The target is a response regulator from a Betaproteobacteria bacterium.

Target sequence: MRVLVIEDNVDLRDYLRLALESQEYEVFTARNGQEALGYLNGHPVDVVLTDLFMPEMDGIETISTVRKQFPSVRVVAMSGRPGVDYLSVARELGVACTLRKPFEIDELLAALKNLQP

Starting nanobody (VHH) sequence, numbered sequentially along the chain: EVQLVESGGGLVEAGGSLRLSCVASGLDSAFFVMAWFRQVPGQEREFVSHIFNIGDETYYADSVKGRFTISRDNAKNAMYLQMNELKPDDTAVYYCAATRRVSDDYNSPSGFDFWGQGTQVTVSS

The two are predicted to dock like this:
Amino acid sequence: MRVLVIEDNVDLRDYLRLALESQEYEVFTARNGQEALGYLNGHPVDVVLTDLFMPEMDGIETISTVRKQFPSVRVVAMSGRPGVDYLSVARELGVACTLRKPFEIDELLAALKNLQP
Amino acid sequence: EVQLVESGGGLVEAGGSLRLSCVASGLDSAFFVMAWFRQVPGQEREFVSHIFNIGDETYYADSVKGRFTISRDNAKNAMYLQMNELKPDDTAVYYCAATRRVSDDYNSPSGFDFWGQGTQVTVSS
């Protein structure tokens, strides 16, 4: 299963990549939604894992565009922002799973396993 | 169960140095993030420094930048804090903290789910 990880923090992005590669996923990374959409235009991806708060293009706009332009790509959204329930908005956009930070890495792994055919 | 054990605290004169150690033990003790916090009686725990288990970047509170250096040894499940040019204001109980959780804020105690019992650092003038 091919996973595109969208995360602007380099250490967290590398941690997520290594954790997923240890479970034998094929992992690609992007720093923001714009970079991710560029990748999707040229490469098949099964799942997008995205943080909802990123510079330059917010995660909600990224999810909306992915759902519109790549409807077979499933989305897993993560957020920890208090005060505004962006995960509820992401669910209305039809994401496959939401993860509220802080979460255990095993919760992400379980969510991705449940998305496998 | 997971245990975090701090060591290296003590009494030191202003301008002196100490090196704190934190060793994690137990099943699944390979943590994504480890951190140092400190606490003065009657105050909230204060962020000192954190370090990820990957990459080269380290993070410091402004009050300790240039004087403190955090490091880790992943093979030993250990984290260290080299404290130089110590000041009386550095007097506190220093806590080791750790987590495997994905979070937005590793400068807050709420980002961490494993804690040591603390080691006292006392800096005399």
């Amino acid at each position: 299963m091919r996973v595109l990880v969208i995360e602007d923090n380099v250490d967290l992005r590398d941690y997520l990549r290594l954790a997923l590669e240890s479970q034998e996923y094929e992992v690609f990374t992007a720093r923001n939604g714009q970079e991710a959409l560029g990748y999707l235009n040229g490469h098949p991806v099964d799942v997008v894992l995205t943080d909802l708060f990123m510079p330059e293009m917010d995660g909600i706009e990224t999810i909306s565009t992915v759902r519109k332009q790549f409807p077979s790509v499933r989305v897993v959204a993560m957020s920890g922002r208090p005060g505004v329930d962006y995960l509820s908005v992401a669910r209305e956009l039809g994401v496959a799973c939401t993860l509220r930070k802080p979460f255990e890495i095993d919760e992400l792994l379980a969510a991705l396993k449940n998305l496998q055919p | 169960e997971v245990q975090l054990v701090e060591s290296g605290g003590g009494l030191v004169e202003a301008g002196g140095s100490l090196r704190l150690s934190c060793v994690a033990s137990g099943l699944d003790s390979a943590f994504f993030v480890m951190a140092w916090f400190r606490q003065v009686p009657g105050q909230e725990r204060e962020f000192v420094s954190h370090i990820f288990n990957i990459g080269d970047e380290t993070y410091y509170a402004d009050s300790v930048k240039g004087r403190f250096t955090i490091s880790r040894d992943n093979a030993k499940n250990a984290m260290y804090l080299q404290m130089n040019e110590l000041k009386p204001d550095d007097t506190a109980v220093y806590y080791c903290a750790a987590t495997r959780r994905v979070s937005d804020d590793y400068n807050s105690p709420s980002g961490f789910d494993f804690w040591g019992q603390g080691t006292q650092v006392t800096v005399s003038s």

All structures and binding effects described here are computed rather than measured and, however plausible, remain predictions.

## Round 1: Val102→Asp

Binder Val102, in CDR3, rests against target Leu12, Lys101 and Phe103, and its backbone hydrogen-bonds to that of Phe103. With Val102→Asp, predicted affinity declines steeply from the starting sequence, which remains the working design. The variant has no reliably modelled binding position, probably because a charged carboxylate is costly to bury among hydrophobic side chains.

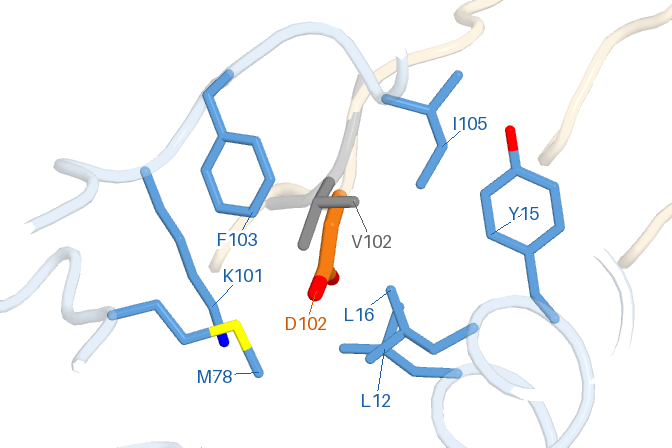
Val102→Asp overlaid on the earlier pose near target Leu12, Lys101 and Phe103, with the old side chain gray, the new one orange and target residues blue. Here and below, any dashes link polar atoms that lie close in one sampled model; the text counts only contacts that most of the models share.

## Round 2: Glu57→Asp

Binder Glu57, in CDR2, lies near the similarly charged target Asp11. Against the target, the Glu57→Asp variant is predicted to perform on par with the working design and is not kept. Asp57 touches Asp11, but shortening the side chain presumably leaves the repulsion in place.

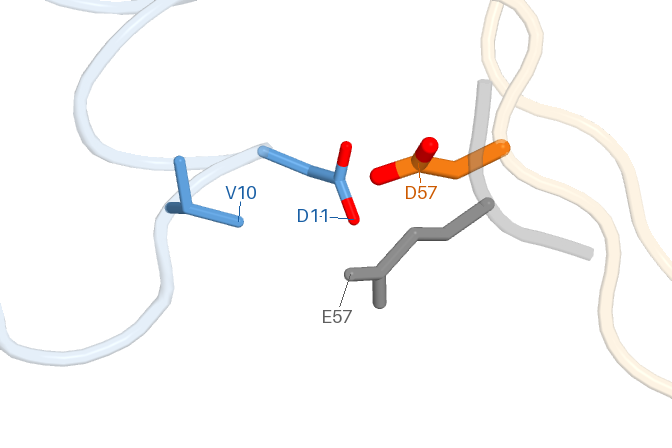
Glu57→Asp beside target Val10 and Asp11.

## Round 3: Phe52→His + Val102→Glu + Asp104→Trp

Binder Phe52 in CDR2 contacts target Asp11, Val102 sits against target Leu12 and Phe103, and Asp104 in CDR3 forms a salt bridge with target Lys101. Predicted affinity for the triple variant falls sharply, and no dependable complex emerges. Another acid at position 102 is a plausible cause, although the other mutations may contribute.

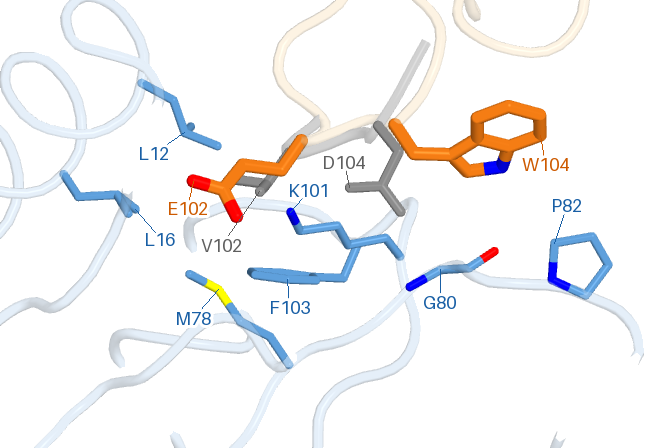
Val102→Glu + Asp104→Trp overlaid on the earlier pose near target Leu12, Lys101 and Phe103.

## Round 4: Ser103→Arg

Binder Ser103, in CDR3, only grazes target Leu12, Lys101 and Pro102. Computed binding strength for Ser103→Arg seems lower than for the working design. The variant cannot be placed with confidence, so the cause is uncertain, but a long, positive side chain may be poorly accommodated beside target Lys101.

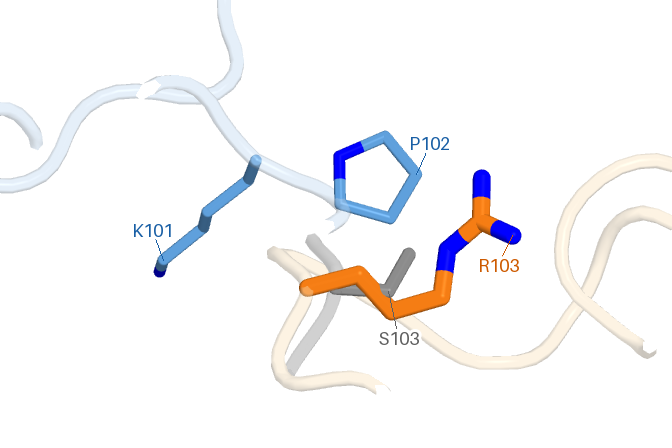
Ser103→Arg beside target Lys101 and Pro102.

## Round 5: Val102→Ile

This mutation enlarges the binder side chain that meets target Leu12, Lys101 and Phe103. Introduced into the working design, Val102→Ile is expected to preserve binding, and valine is retained. Isoleucine keeps the backbone hydrogen bond and also reaches target Tyr15 and Ile105. The site appears to accept a slightly larger hydrophobic group without rewarding it.

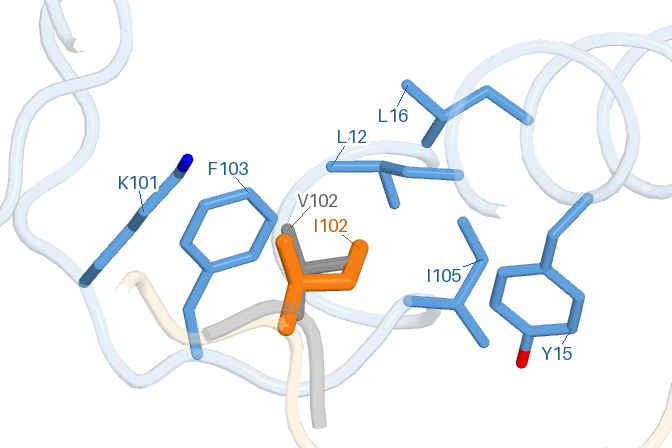
Val102→Ile among target Leu12, Tyr15, Phe103 and Ile105.

## Round 6: Ile54→Val + Val102→Ser + Asp104→Glu

Binder Ile54, in CDR2, lies against the target helix at Asp14, Tyr15 and Leu18, while Val102 and Asp104 engage the target loop bearing Lys101 and Phe103. The affinity prediction is a large decline from the working design. No trustworthy binding position is found. Losing hydrophobic character at position 102 would fit the earlier rounds, but the serine is not tested alone.

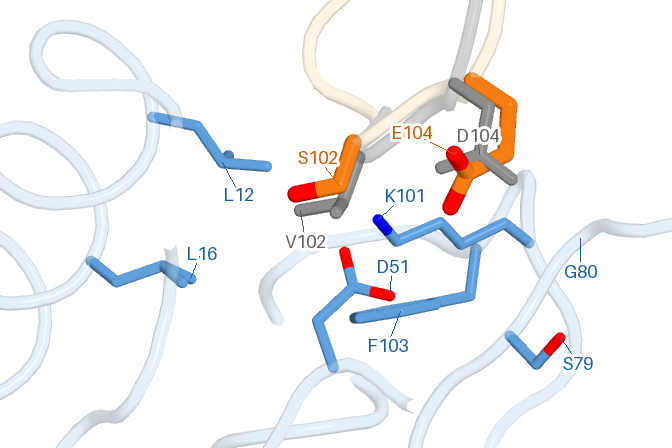
Val102→Ser + Asp104→Glu overlaid on the earlier pose near target Leu12, Asp51, Lys101 and Phe103.

## Round 7: Glu57→Gly

Glu57→Gly removes the binder's acidic side chain near target Asp11. The modelled variant performs about as well as the working design and is not adopted. The like-charge pairing disappears, and the Gly57 backbone hydrogen-bonds to Asp11. Either these changes are worth little or glycine's flexibility offsets them.

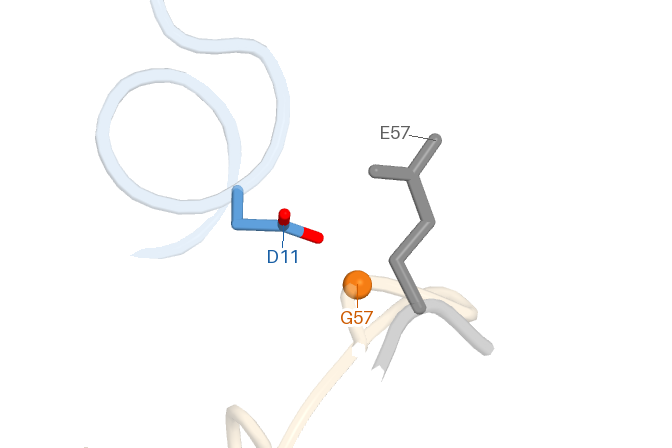
Glu57→Gly beside target Asp11.

## Round 8: Gly55→Thr

Binder Gly55, in CDR2, makes only marginal contact with target Asp11. Predicted affinity for Gly55→Thr goes up, and the variant becomes the working design. Thr55 fits against Asp11 and hydrogen-bonds to it, while the charge of binder Glu57 no longer sits close to that residue. The new polar contact is the likelier explanation, since removing the Glu57 charge brings no gain in round 7.

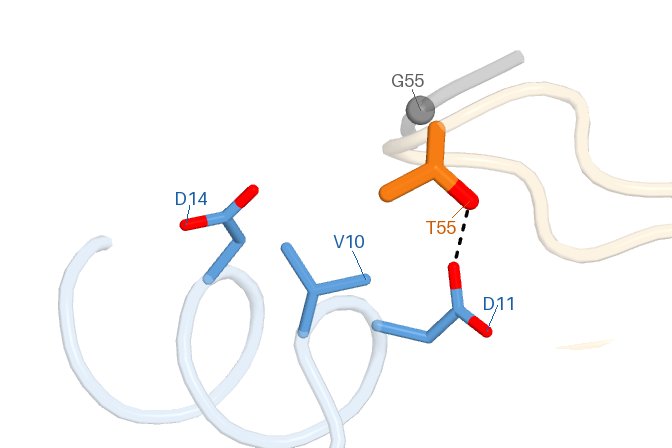
Gly55→Thr near target Val10, Asp11 and Asp14.

## Round 9: Ile54→Ser

In the working design, binder Ile54 contacts target Tyr15 and Leu18. Modelled binding strength for Ile54→Ser seems level with that design, so isoleucine stays. Ser54 gives up Leu18 but touches target Asp14 and Tyr15 and hydrogen-bonds to the Asp11 backbone. The polar interaction may compensate for lost hydrophobic packing.

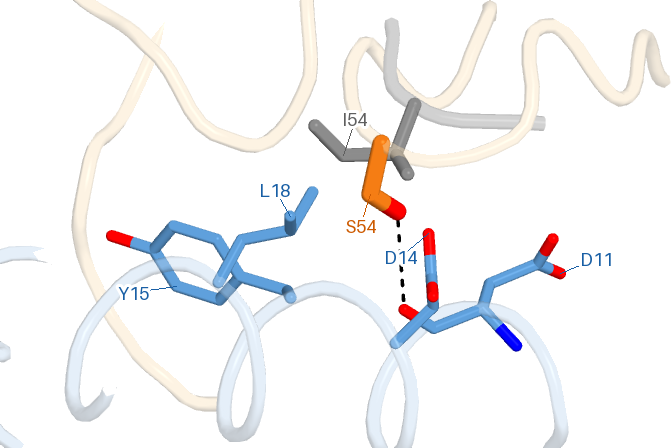
Ile54→Ser near target Asp11, Asp14, Tyr15 and Leu18.

## Round 10: Phe31→Leu + Phe32→Pro + Arg100→Phe

In the binder's CDR1, Phe31 has no persistent target contact, whereas Phe32 covers target Asp11, Leu12 and Tyr15. In CDR3, the Arg100 backbone hydrogen-bonds to Tyr15. Built into the working design, these mutations are predicted to loosen binding.

Leu31 remains unengaged, Pro32 touches only Tyr15, and Phe100 keeps the Tyr15 bond while adding a backbone hydrogen bond to target Ile105. Elsewhere, binder Val102 loses target Lys101 and the CDR2 contacts shift, bringing the Glu57 charge back near target Asp11. Removing a positive charge near target Glu104 and Asp106 may be unfavorable, but this round cannot single out a cause.

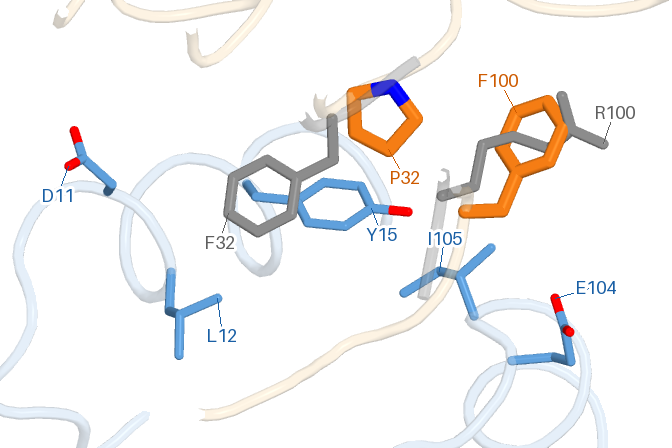
Arg100→Phe + Phe32→Pro near target Leu12, Tyr15, Glu104 and Ile105.

## Round 11: Phe31→Leu

Binder Phe31, which lacks a stable partner on the target, is now mutated alone. Predicted affinity shows no real departure from the working design, and phenylalanine is kept. Leu31 merely brushes target Tyr15, while binder Thr55 reaches target Asp14 and the Glu57 charge again approaches target Asp11. Position 31 appears peripheral and is unlikely to explain round 10 by itself.

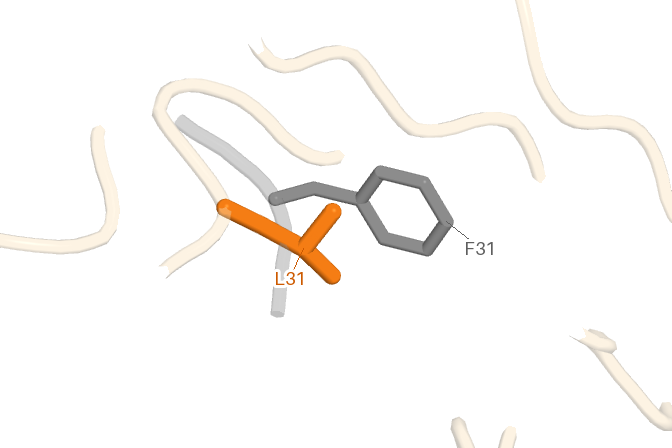
Phe31→Leu, with no target residue near enough to be drawn.

## Round 12: Phe32→Tyr + Ile54→Val + Arg101→Glu

Binder Phe32 and Ile54 contact the target helix around Tyr15. Arg101, in CDR3, lies along target Pro102, Phe103 and Glu104 and forms a salt bridge with Glu104. Against the target, the variant is predicted to perform far worse than the working design.

Tyr32 retains only a glancing contact with Tyr15, Val54 keeps isoleucine's partners, and Glu101 places a negative charge beside Glu104. Turning a salt bridge into a repulsion is a likely contributor, although its effect is not isolated.

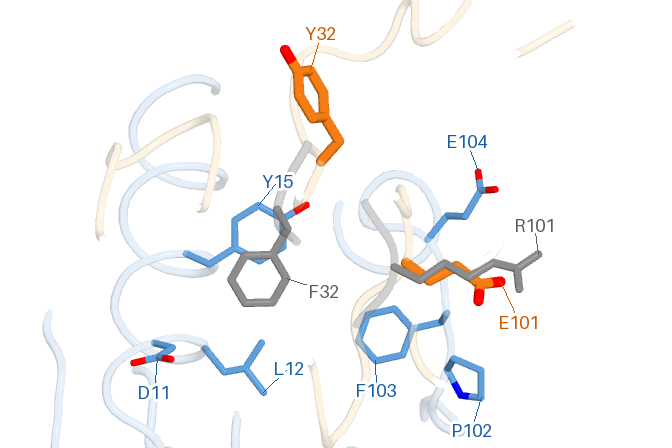
Arg101→Glu + Phe32→Tyr near target Tyr15, Pro102, Phe103 and Glu104.

## Round 13: Thr55→Gly + Glu57→Arg + Asp113→Asn

Binder Thr55 hydrogen-bonds to target Asp11, which Glu57 also touches, and Asp113 in CDR3 lies near the like charge of target Glu104. Predicted affinity for this combination rises, and it becomes the working design.

The restored Gly55 makes no lasting contact, but Arg57 lies against target Val10 and Asp11 and forms salt bridges with Asp11 and Asp14. Asn113 hydrogen-bonds to Glu104. Binder Tyr59 also gains a hydrogen bond to Asp11, and binder Arg100 a salt bridge with target Asp106. A better charge match with both acidic patches probably outweighs the loss of threonine.

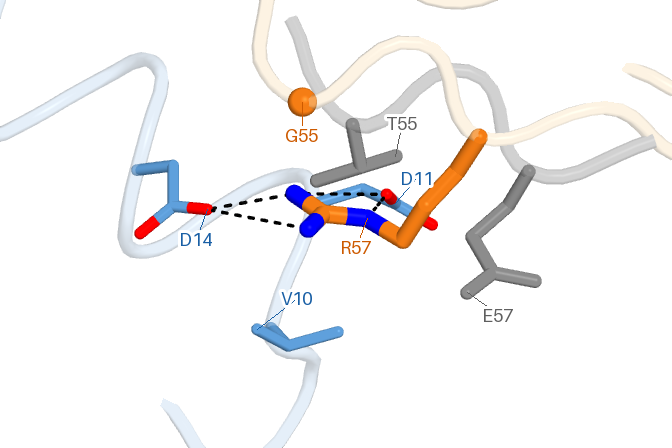
Glu57→Arg + Thr55→Gly near target Val10, Asp11 and Asp14.

## Round 14: Phe32→Pro

Binder Phe32 rests on target Asp11, Leu12 and Tyr15. Computed binding strength for Phe32→Pro alone seems higher than for the working design, and the mutation is carried forward. Pro32 touches only Tyr15, so the contacts do not explain the gain, though proline may stiffen CDR1 in a suitable shape. The result points toward Arg100→Phe as the liability in round 10, with the caveat that the surrounding sequences differ.

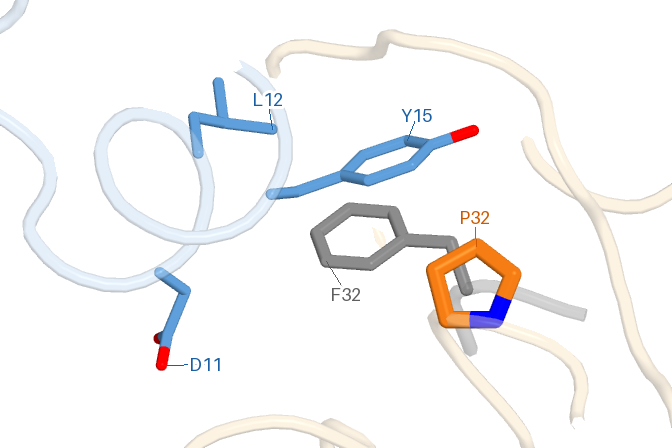
Phe32→Pro beside target Asp11, Leu12 and Tyr15.

## Round 15: Arg57→Thr

Binder Arg57 contacts target Val10 and pairs with the charges of Asp11 and Asp14. Placed in the working design, Arg57→Thr is expected to weaken binding, so arginine stays. Thr57 scarcely reaches Asp11, and the salt bridges are gone. Given that glutamate, aspartate and glycine behave alike here, the position appears to benefit specifically from a long, positive side chain.

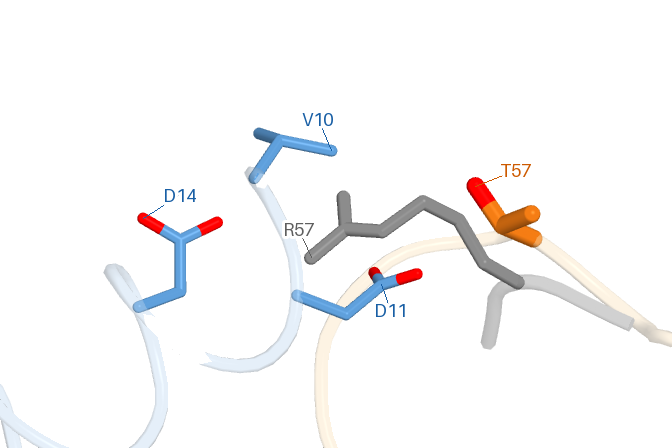
Arg57→Thr near target Val10, Asp11 and Asp14.

## Round 16: Tyr106→Trp

Binder Tyr106, in CDR3, lightly touches target Leu12. For Tyr106→Trp, the prediction is a large drop in affinity from the working design. Trp106 presses against target Asp11, Leu12 and Tyr15, and binder Val102 gains target Ile105. However, binder Arg57 loses target Val10, and binder Arg100 loses both Ile105 and its salt bridge with target Asp106. The larger ring may make its contacts by displacing more valuable ones.

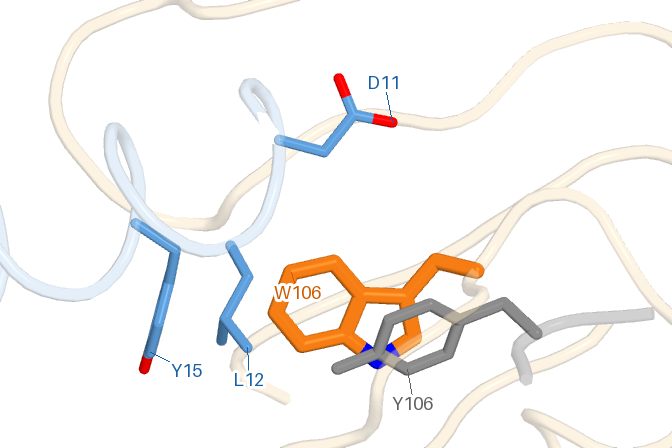
Tyr106→Trp beside target Asp11, Leu12 and Tyr15.

## Final design and target preferences

The best design overall comes from round 14 and differs from the start by Phe32→Pro + Glu57→Arg + Asp113→Asn. It is predicted to bind far better than the starting nanobody, and its interface is modelled with confidence.

Final sequence: EVQLVESGGGLVEAGGSLRLSCVASGLDSAFPVMAWFRQVPGQEREFVSHIFNIGDRTYYADSVKGRFTISRDNAKNAMYLQMNELKPDDTAVYYCAATRRVSDDYNSPSGFNFWGQGTQVTVSS

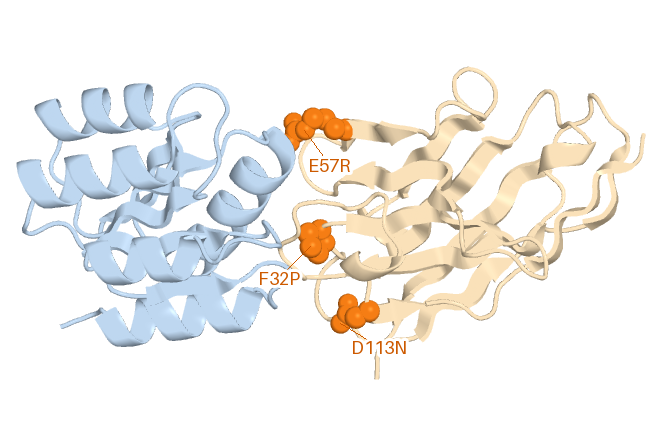
The final complex, with the target pale blue, the binder pale orange and the side chains that differ from the start as orange spheres.

The predictions favor a binder that combines a compact hydrophobic anchor with complementary charges. The anchor is valine or isoleucine at position 102, seated against target Leu12 and Phe103 and paired with the Phe103 backbone. Around it, binder Arg100, Arg101 and Asp104 form salt bridges with target Asp106, Glu104 and Lys101, respectively, although none is mutated alone. Neutral asparagine at binder position 113 is likewise supported only in combination.

Along the target helix, the predictions favor binder Arg57 opposite Asp11 and Asp14, and binder Pro32 against Tyr15. Binder Phe52 and Tyr59 also engage Asp11, as does Thr55, which helps in the Glu57 background. Binder position 54 accepts isoleucine or serine, and position 31 phenylalanine or leucine.

The predictions disfavor aspartate at binder position 102, arginine at 103, threonine in place of Arg57 and tryptophan at 106. They also disfavor the tested combinations that make position 102 polar or replace Arg100 or Arg101. Extra bulk is best avoided where it disturbs the salt bridges, even if it adds contacts.